# Fitting a minibinder to a Streptomyces NUDIX hydrolase

The surface this binder covers on a Streptomyces NUDIX hydrolase is made of strands, surrounding loops and the acidic side of a helix. Against it lies a 63-residue minibinder with four helices. Every structure and binding outcome here comes from computation rather than laboratory measurement.

Target sequence: MANTPHASVIVARDAQGNIALLSSHFPQHGGEYLFLPGGRFENDETPLECAQRELLEEAGVTGARWKSLGSFTPTLASPARVHLFLAEELTLGPQQLTPSEADFKLTWWPMHEALAAVQRGQFLLPAGPLALFLAAQHMDATAHDAGTDDETGRSNDLNDAVRSRPSPVPAELT

Starting binder: SFDVDKFDFDKALETDKDYKGLKKLPIAPEEIKEIFVRVARQNPHFSKEEINTLLYKELGKLL

Here is the predicted structure of the unmutated complex.
């Protein structure tokens, strides 16, 4: 009996509104591409347990506040689902990458710029783009319900310079 | 030539850069290995790189 290869994918948002993005060189695509932390369930994990483990391993990040953004089935051939999460109230630490993942680079991007990178074709895999748009929709809905607060969102974010220059190697941590 | 019988694919998923990102696919690791081995056995003269090209093509059919 094979385990159904369910997976979790995480939008991790820090207090400044920046999103954890990973990048790597993928030989089959001939370049550097963006994706979100995530991966398949292991050892009878719940979707949330998988999400927490993958975020810790790939980005070195833990979150104290979690919200499900839903799930979808990426292929007609299997009932496997990809579960999407928003993680907030983050604590940062070192990545815990396997040797095959050693070149995964973590950078932090304002949500608006991450969504623009989706439109420029800089992401691999469809779960990342979907999770980003759902997270943005969720944040807009909660901001609208709570009313307008002063936002002091100007950050010294080197990712803005990298995004305006389409570079295959944006290797920044904030 | 590449010898699939001496290649530890399970370990390679964790250690070999050629397979980075396969852990993100909604395809069971056992199925990925089965496809890899099948492609290798069907193409005994292929290099590892050629086997990997076909592996990724076959995985794409499942997505």
């Amino acid at each position: 009996m094979a385990n159904t290869p369910h997976a979790s994918v995480i939008v991790a948002r820090d207090a400044q509104g920046n999103i954890a993005l990973l990048s790597s060189h993928f030989p089959q695509h001939g370049g550097e591409y963006l994706f979100l932390p995530g991966g398949r369930f292991e050892n009878d994990e719940t979707p949330l347990e998988c999400a927490q483990r993958e975020l810790l391993e790939e980005a070195g990040v833990t979150g104290a506040r979690w919200k499900s953004l839903g799930s979808f089935t990426p292929t007609l051939a299997s009932p496997a689902r990809v579960h999407l999460f928003l993680a907030e109230e983050l604590t940062l630490g070192p990545q815990q990458l396997t040797p095959s993942e050693a070149d995964f680079k973590l950078t932090w991007w304002p949500m608006h710029e991450a969504l623009a990178a989706v439109q420029r074709g800089q992401f691999l895999l469809p779960a990342g783009p979907l999770a980003l748009f759902l997270a943005a929709q969720h944040m807009d809905a909660t901001a609208h319900d709570a009313g307008t607060d002063d936002e002091t969102g100007r950050s010294n974010d080197l990712n803005d310079a990298v995004r305006s220059r389409p570079s295959p190697v944006p290797a920044e941590l904030t | 030539s590449f010898d699939v019988d001496k290649f530890d694919f399970d370990k390679a998923l964790e250690t070999d850069k050629d397979y980075k990102g396969l852990k993100k696919l909604p395809i069971a690791p056992e199925e990925i290995k089965e496809i890899f081995v099948r492609v290798a056995r069907q193409n005994p003269h292929f290099s590892k790189e050629e086997i990997n090209t076909l592996l990724y093509k076959e995985l794409g059919k499942l997505l």

Each variant is built from the best design so far, the incumbent, and compared with it. All changes are in the binder.

## Helix 2 and the outlying contacts

Would the binder bind better or worse after K17P? Better, the model predicts. The lysine, early in helix 2, only grazes target P99 and S100, and proline just brushes S100. These contacts explain little, though proline often suits the start of a helix and may steady it. K17P is carried forward.

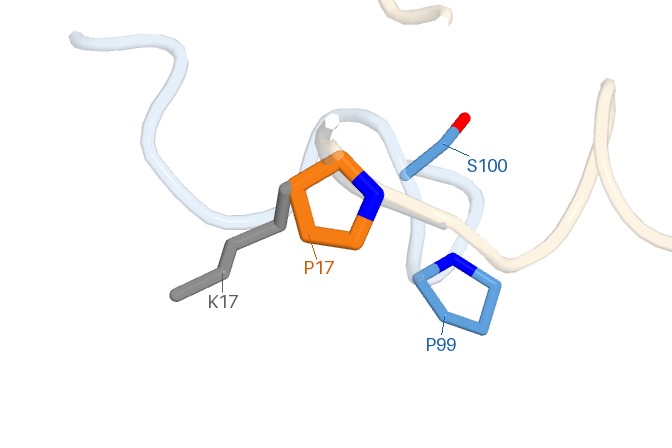
K17P beside target P99 and S100, with the old side chain gray, the new one orange and target residues blue. The close-ups each come from a single predicted structure, whose polar contacts are dashed; a bond that most other predictions lack is treated as absent in the text.

How would A28I and Y56N together change engagement with the target? They are predicted to weaken it greatly. Binder A28, in a loop, lies at the edge of target N3 and P5, while Y56 in helix 4 rests against target Q28. The variant cannot be placed reliably. Isoleucine may crowd the loop, or asparagine may cover Q28 too poorly.

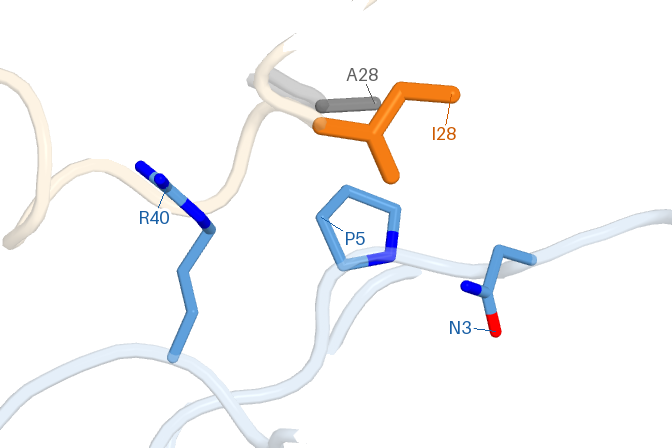
A28I near target N3, P5 and R40.

Is it true that the P17L, K23R variant and the incumbent bind about equally? No, the variant is predicted to bind far worse. Leucine gains packing on target S100. Further along helix 2, however, binder K23 forms salt bridges with target E54, E58 and E101. Arginine keeps E101, trades the others for E42 and approaches the positive target R53. Binder K24 also leaves target L125. Poorer charge pairing is a plausible cause, though the proline is gone too.

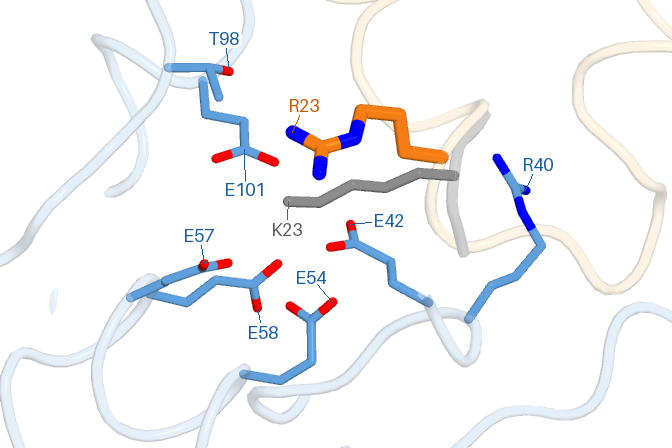
K23R among target R40, E42, E54, E58 and E101.

For binding, is the K20E, L63I variant an improvement or a regression? A large predicted regression, with no dependable pose. Binder K20 in helix 2 hydrogen-bonds to target S24 and the H25 backbone, packs against F26 and F104, and pairs with D103. Glutamate would probably repel that aspartate. The terminal binder L63 only skims target T75, making it the less likely cause.

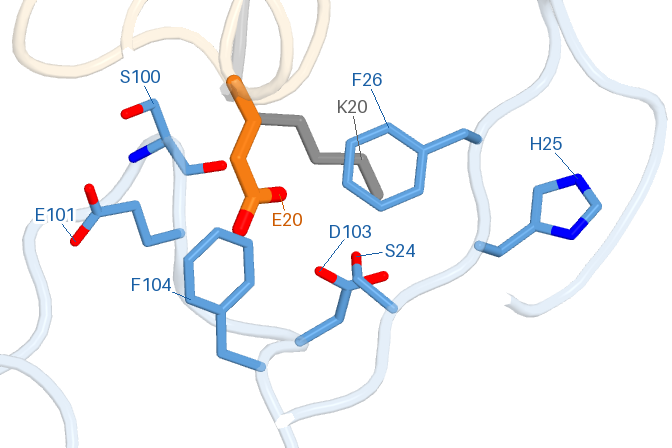
K20E, laid onto the earlier design's pose, near target S24, H25, F26, D103 and F104.

Would the binder bind better or worse after D18Y and K24Y, both in helix 2? Better, by prediction. Binder Y18 makes a backbone hydrogen bond with target Q28, which aspartate hardly reaches. Binder Y24 keeps the lysine's packing on target F35, F104 and L125 and replaces its salt bridge to E58 with a hydrogen bond. A ring with a polar tip seems suited to this mixed pocket. Binder P17 and K20 also settle against target S100. Both changes stay, with the credit undivided.

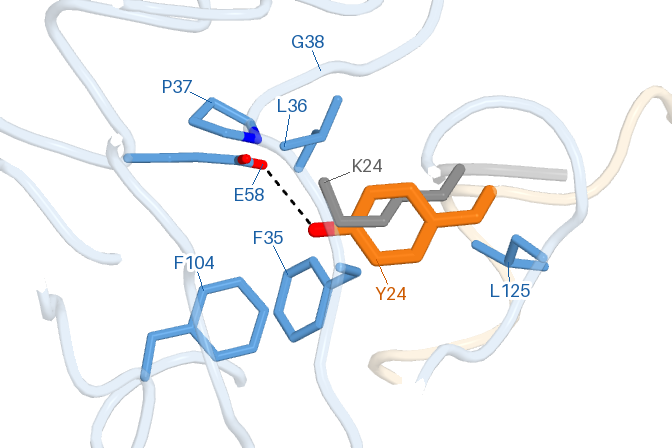
K24Y among target F35, E58, F104 and L125.

## Around target R40, Q28 and E58

What would L22A with L25Q do to engagement? Predicted engagement falls sharply, and no convincing complex emerges. Binder L22 in helix 2 and L25 in the following loop both make backbone hydrogen bonds with target R40. Any residue could offer those atoms, so the leucines may matter by holding the backbone in shape.

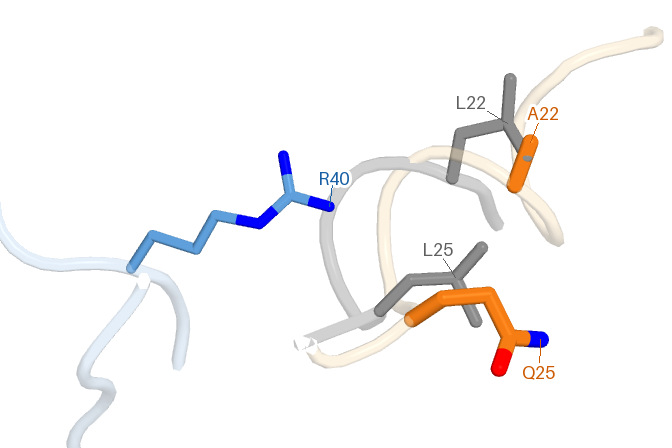
L22A and L25Q beside target R40.

True or false: the T15Q, K23H variant binds about as well as the incumbent? False; its predicted binding is much poorer. In helix 1, glutamine packs on target P99 just as threonine does. Binder H23 makes a backbone hydrogen bond with target R40 but lacks the lysine's salt bridges to E58 and E101. Short and mostly neutral, histidine probably serves these acids poorly.

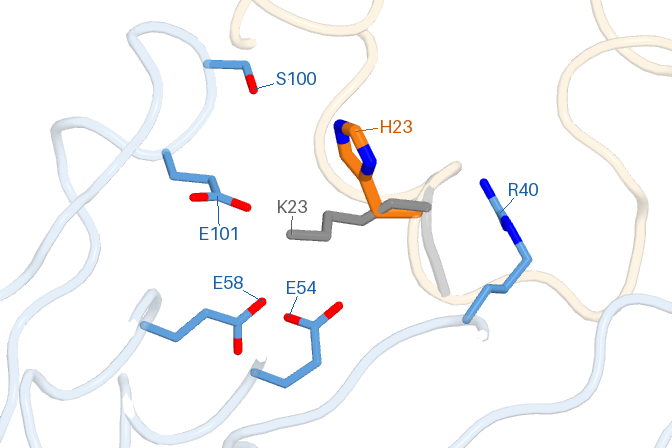
K23H near target R40, E54, E58 and E101.

Is the Y18D, Y56F variant a step forward or back? A long step back in predicted binding. Restoring aspartate at binder position 18 removes the backbone hydrogen bond with target Q28. Binder F56 still packs on Q28 but, lacking a hydroxyl, cannot hydrogen-bond to it. Binder P17 also loses its packing on target S100. Either change could be responsible.

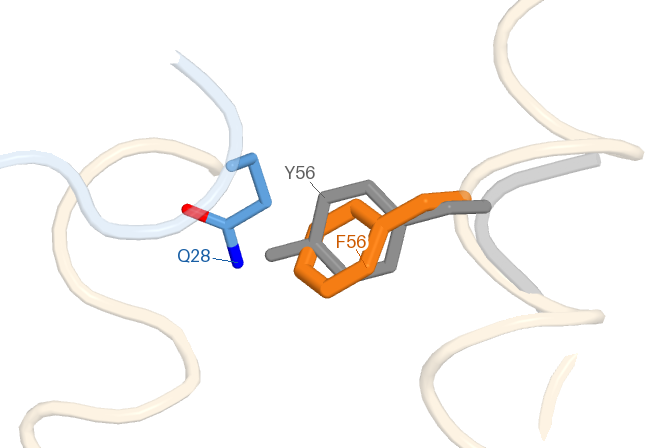
Y56F beside target Q28.

Would the binder fare better or worse with Y18F and L22G? Worse, according to the model. Binder F18 keeps the backbone bond with target Q28 and adds packing, while G22 keeps the backbone bond with target R40. Elsewhere, some contacts form, while binder P17 and Y24 lose packing on target S100 and F104, respectively. The contacts give no clear explanation, although glycine may loosen helix 2.

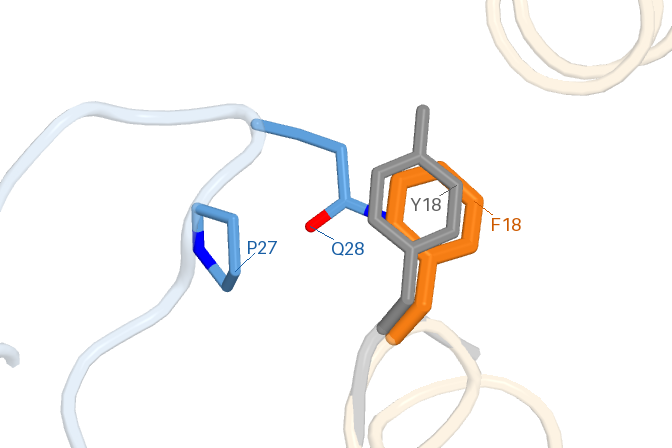
Y18F beside target P27 and Q28.

How would Y24H alone affect engagement? It is predicted to stay about the same. Histidine retains the packing on target F35 and L125 and the hydrogen bond to E58. It gives up target F104 but packs on G38 and bonds to its backbone. Either polar ring appears to fit, and the incumbent keeps Y24.

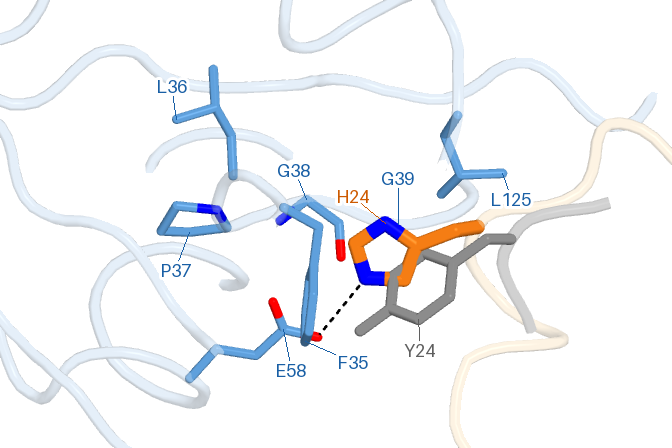
Y24H among target F35, G38, E58 and L125.

## Along helix 2 and its flanking loops

Do the L13A, P17F variant and the incumbent bind about equally? No, the prediction is far worse, with no trustworthy placement. Binder L13 in helix 1 makes a backbone hydrogen bond with target S100, against which binder P17 packs. Alanine may undermine the helix's support, or phenylalanine may be too bulky beside this target loop.

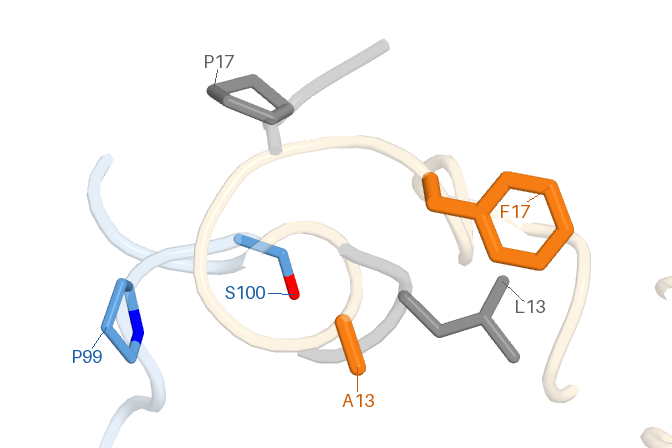
L13A and P17F near target P99 and S100.

Are L25K and P26V together a gain or a loss for binding? A heavy predicted loss that leaves the pose uncertain. In this binder loop, L25 makes a backbone bond with target R40 and P26 rests on target P74. Lysine brings positive charge near the arginine, and valine removes proline's rigidity. Either could disturb the fit.

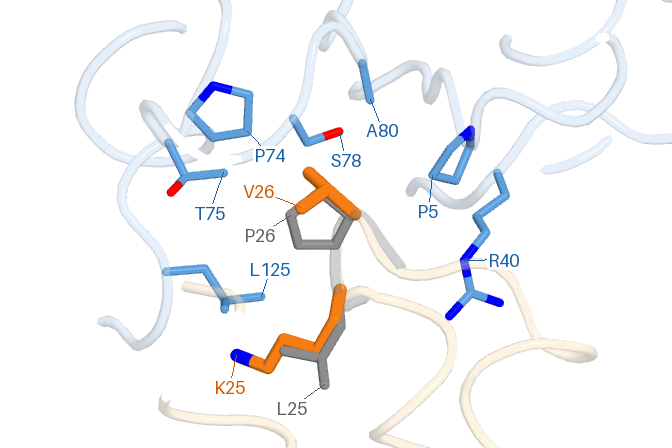
L25K and P26V, laid onto the earlier design's pose, near target R40, P74 and T75.

With K20F alone, would the binder bind better or worse? Far worse in the model, which finds no secure pose. Phenylalanine might seem a good neighbour for target F26, but it cannot replace the lysine's hydrogen bonds to target S24 and H25 or its salt bridge with D103. This isolated change suggests that the site needs the charged tip, the slender chain or both.

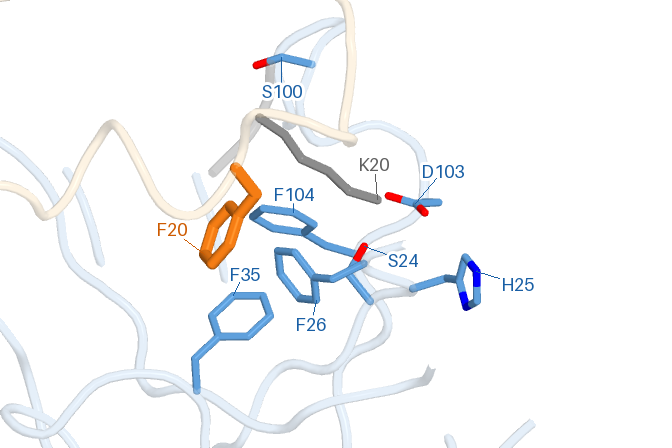
K20F among target S24, H25, F26 and D103.

How would engagement respond to D16N with Y18N? It is expected to drop steeply. Binder position 16, in the loop before helix 2, hardly meets target S100 either way. Binder N18 loses the bond with target Q28 and merely brushes P27. Binder E14, P17 and K20 also lose contacts with the target's T98–S100 loop, hinting that a ring at position 18 helps seat this region.

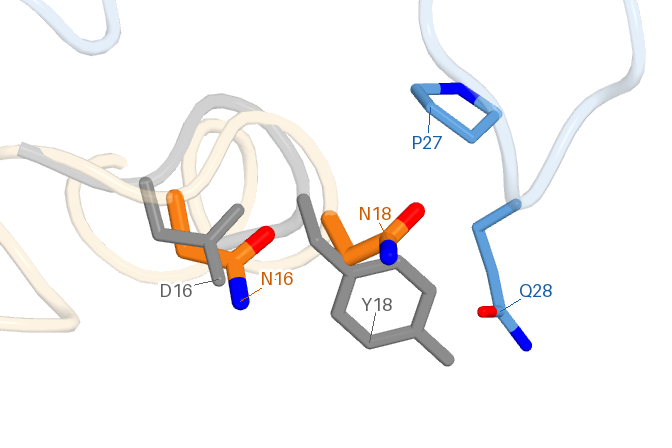
D16N and Y18N, with target P27 and Q28.

Is it true that K23G leaves binding about equal? No, predicted binding is much weaker. The salt bridges to target E58 and E101 vanish, and glycine only skirts target G39 and R40. It may also destabilize the helix. This single change supports the suspicion that the arginine and histidine variants suffered from losing this lysine.

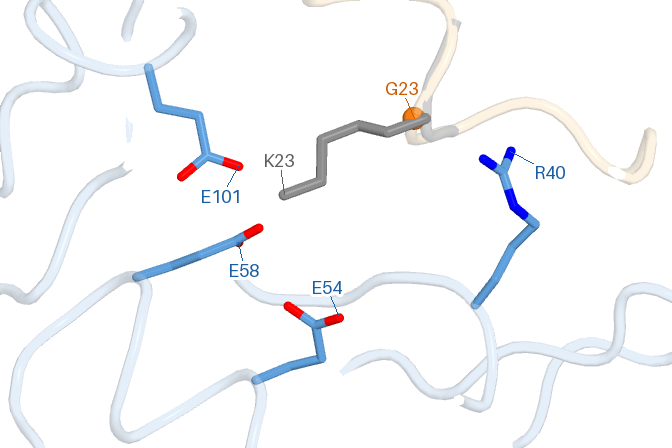
K23G near target R40, E54, E58 and E101.

## The target's T98–S100 loop and the neighbouring sites

Does E14R with I32E improve on the incumbent or fall behind it? It improves predicted binding. In helix 1, binder R14 keeps the glutamate's backbone hydrogen bonds with target T98 and S100. In helix 3, binder E32 forms a salt bridge with target R40, which isoleucine scarcely reaches. Binder L25 loses its bond with R40, while K23 gains one between the backbones. The new charge pair is an appealing explanation, but neither change is tested alone. Both are carried forward.

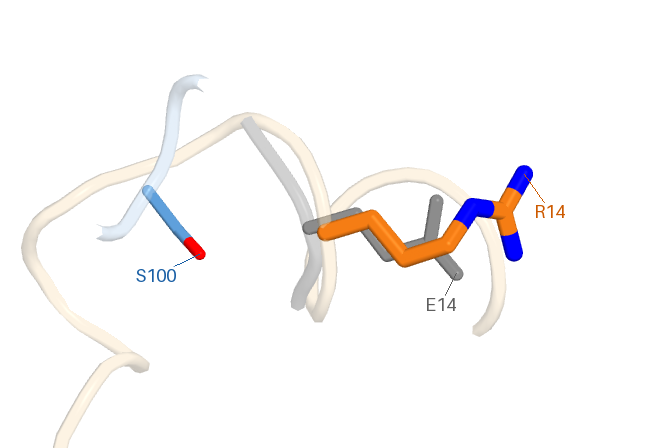
E14R beside target S100.

Would binding be better or worse after T15M and D16L? Far worse, the model suggests, and it cannot settle on a pose. Binder T15 only grazes target P99 and S100, and D16 only S100, so lost contacts explain little. These small polar residues may instead shape the turn between helices 1 and 2.

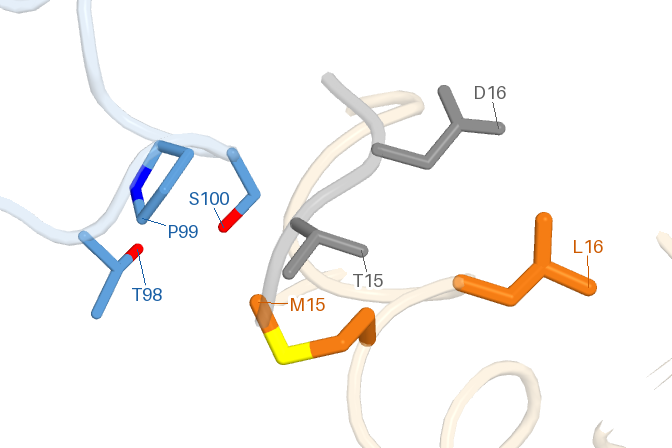
T15M and D16L, laid onto the earlier design's pose, near target T98, P99 and S100.

How would Y18H and K20W alter engagement? They are predicted to weaken it severely, leaving no credible pose. Histidine replaces a tyrosine that now both packs and bonds with target Q28. Tryptophan removes the charge that binder K20 presents to target D103. The K20F result points toward position 20, though histidine may contribute.

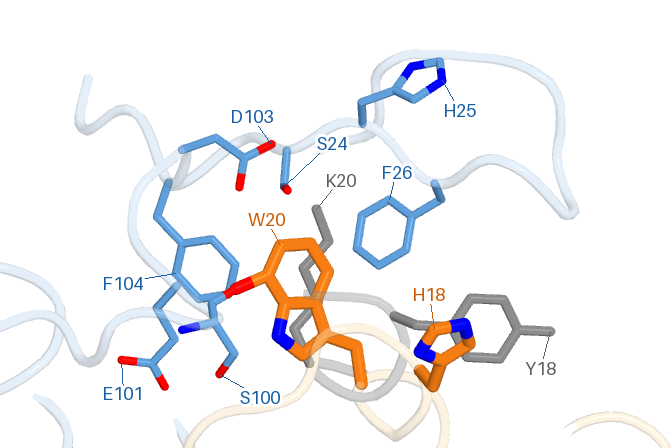
Y18H and K20W, with target S24, H25, F26, D103 and F104.

## The interface as a whole

The best design combines E14R, K17P, D18Y, K24Y and I32E. It is predicted to bind far better than the start, with a confidently modelled interface.

Final binder: SFDVDKFDFDKALRTDPYYKGLKYLPIAPEEEKEIFVRVARQNPHFSKEEINTLLYKELGKLL

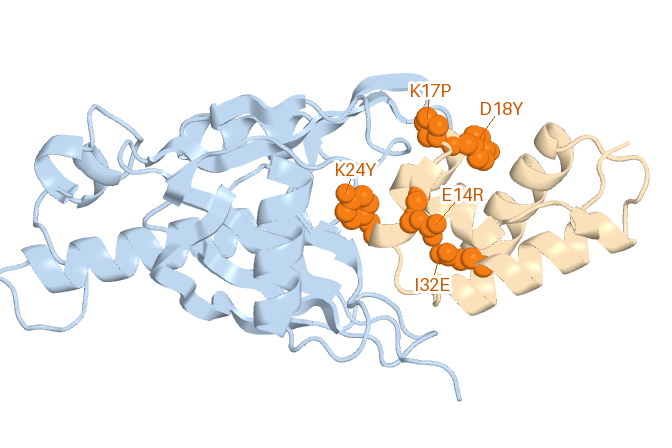
The final complex, with the target pale blue, the binder pale orange and side chains that differ from the start as orange spheres.

The predictions favor a binder anchored by helix 2, with lysine at position 20 for target S24, H25 and D103, and lysine at 23 for target E54, E58 and E101. Binder position 24 suits tyrosine or histidine, which can pack on target F35 and L125 while bonding to E58. Proline is favored at 17. With less certainty, since they are tested in pairs, the predictions favor tyrosines at binder positions 18 and 56 for target Q28, and glutamate at 32 for target R40, accompanied by arginine at 14.

They argue against replacing either anchoring lysine, whether with a ring, an acid, glycine or even arginine at 23. They also counsel against disturbing binder L13, T15, D16, L22, L25 and P26, which may hold the backbone in position against the target's T98–S100 loop, R40 and P74.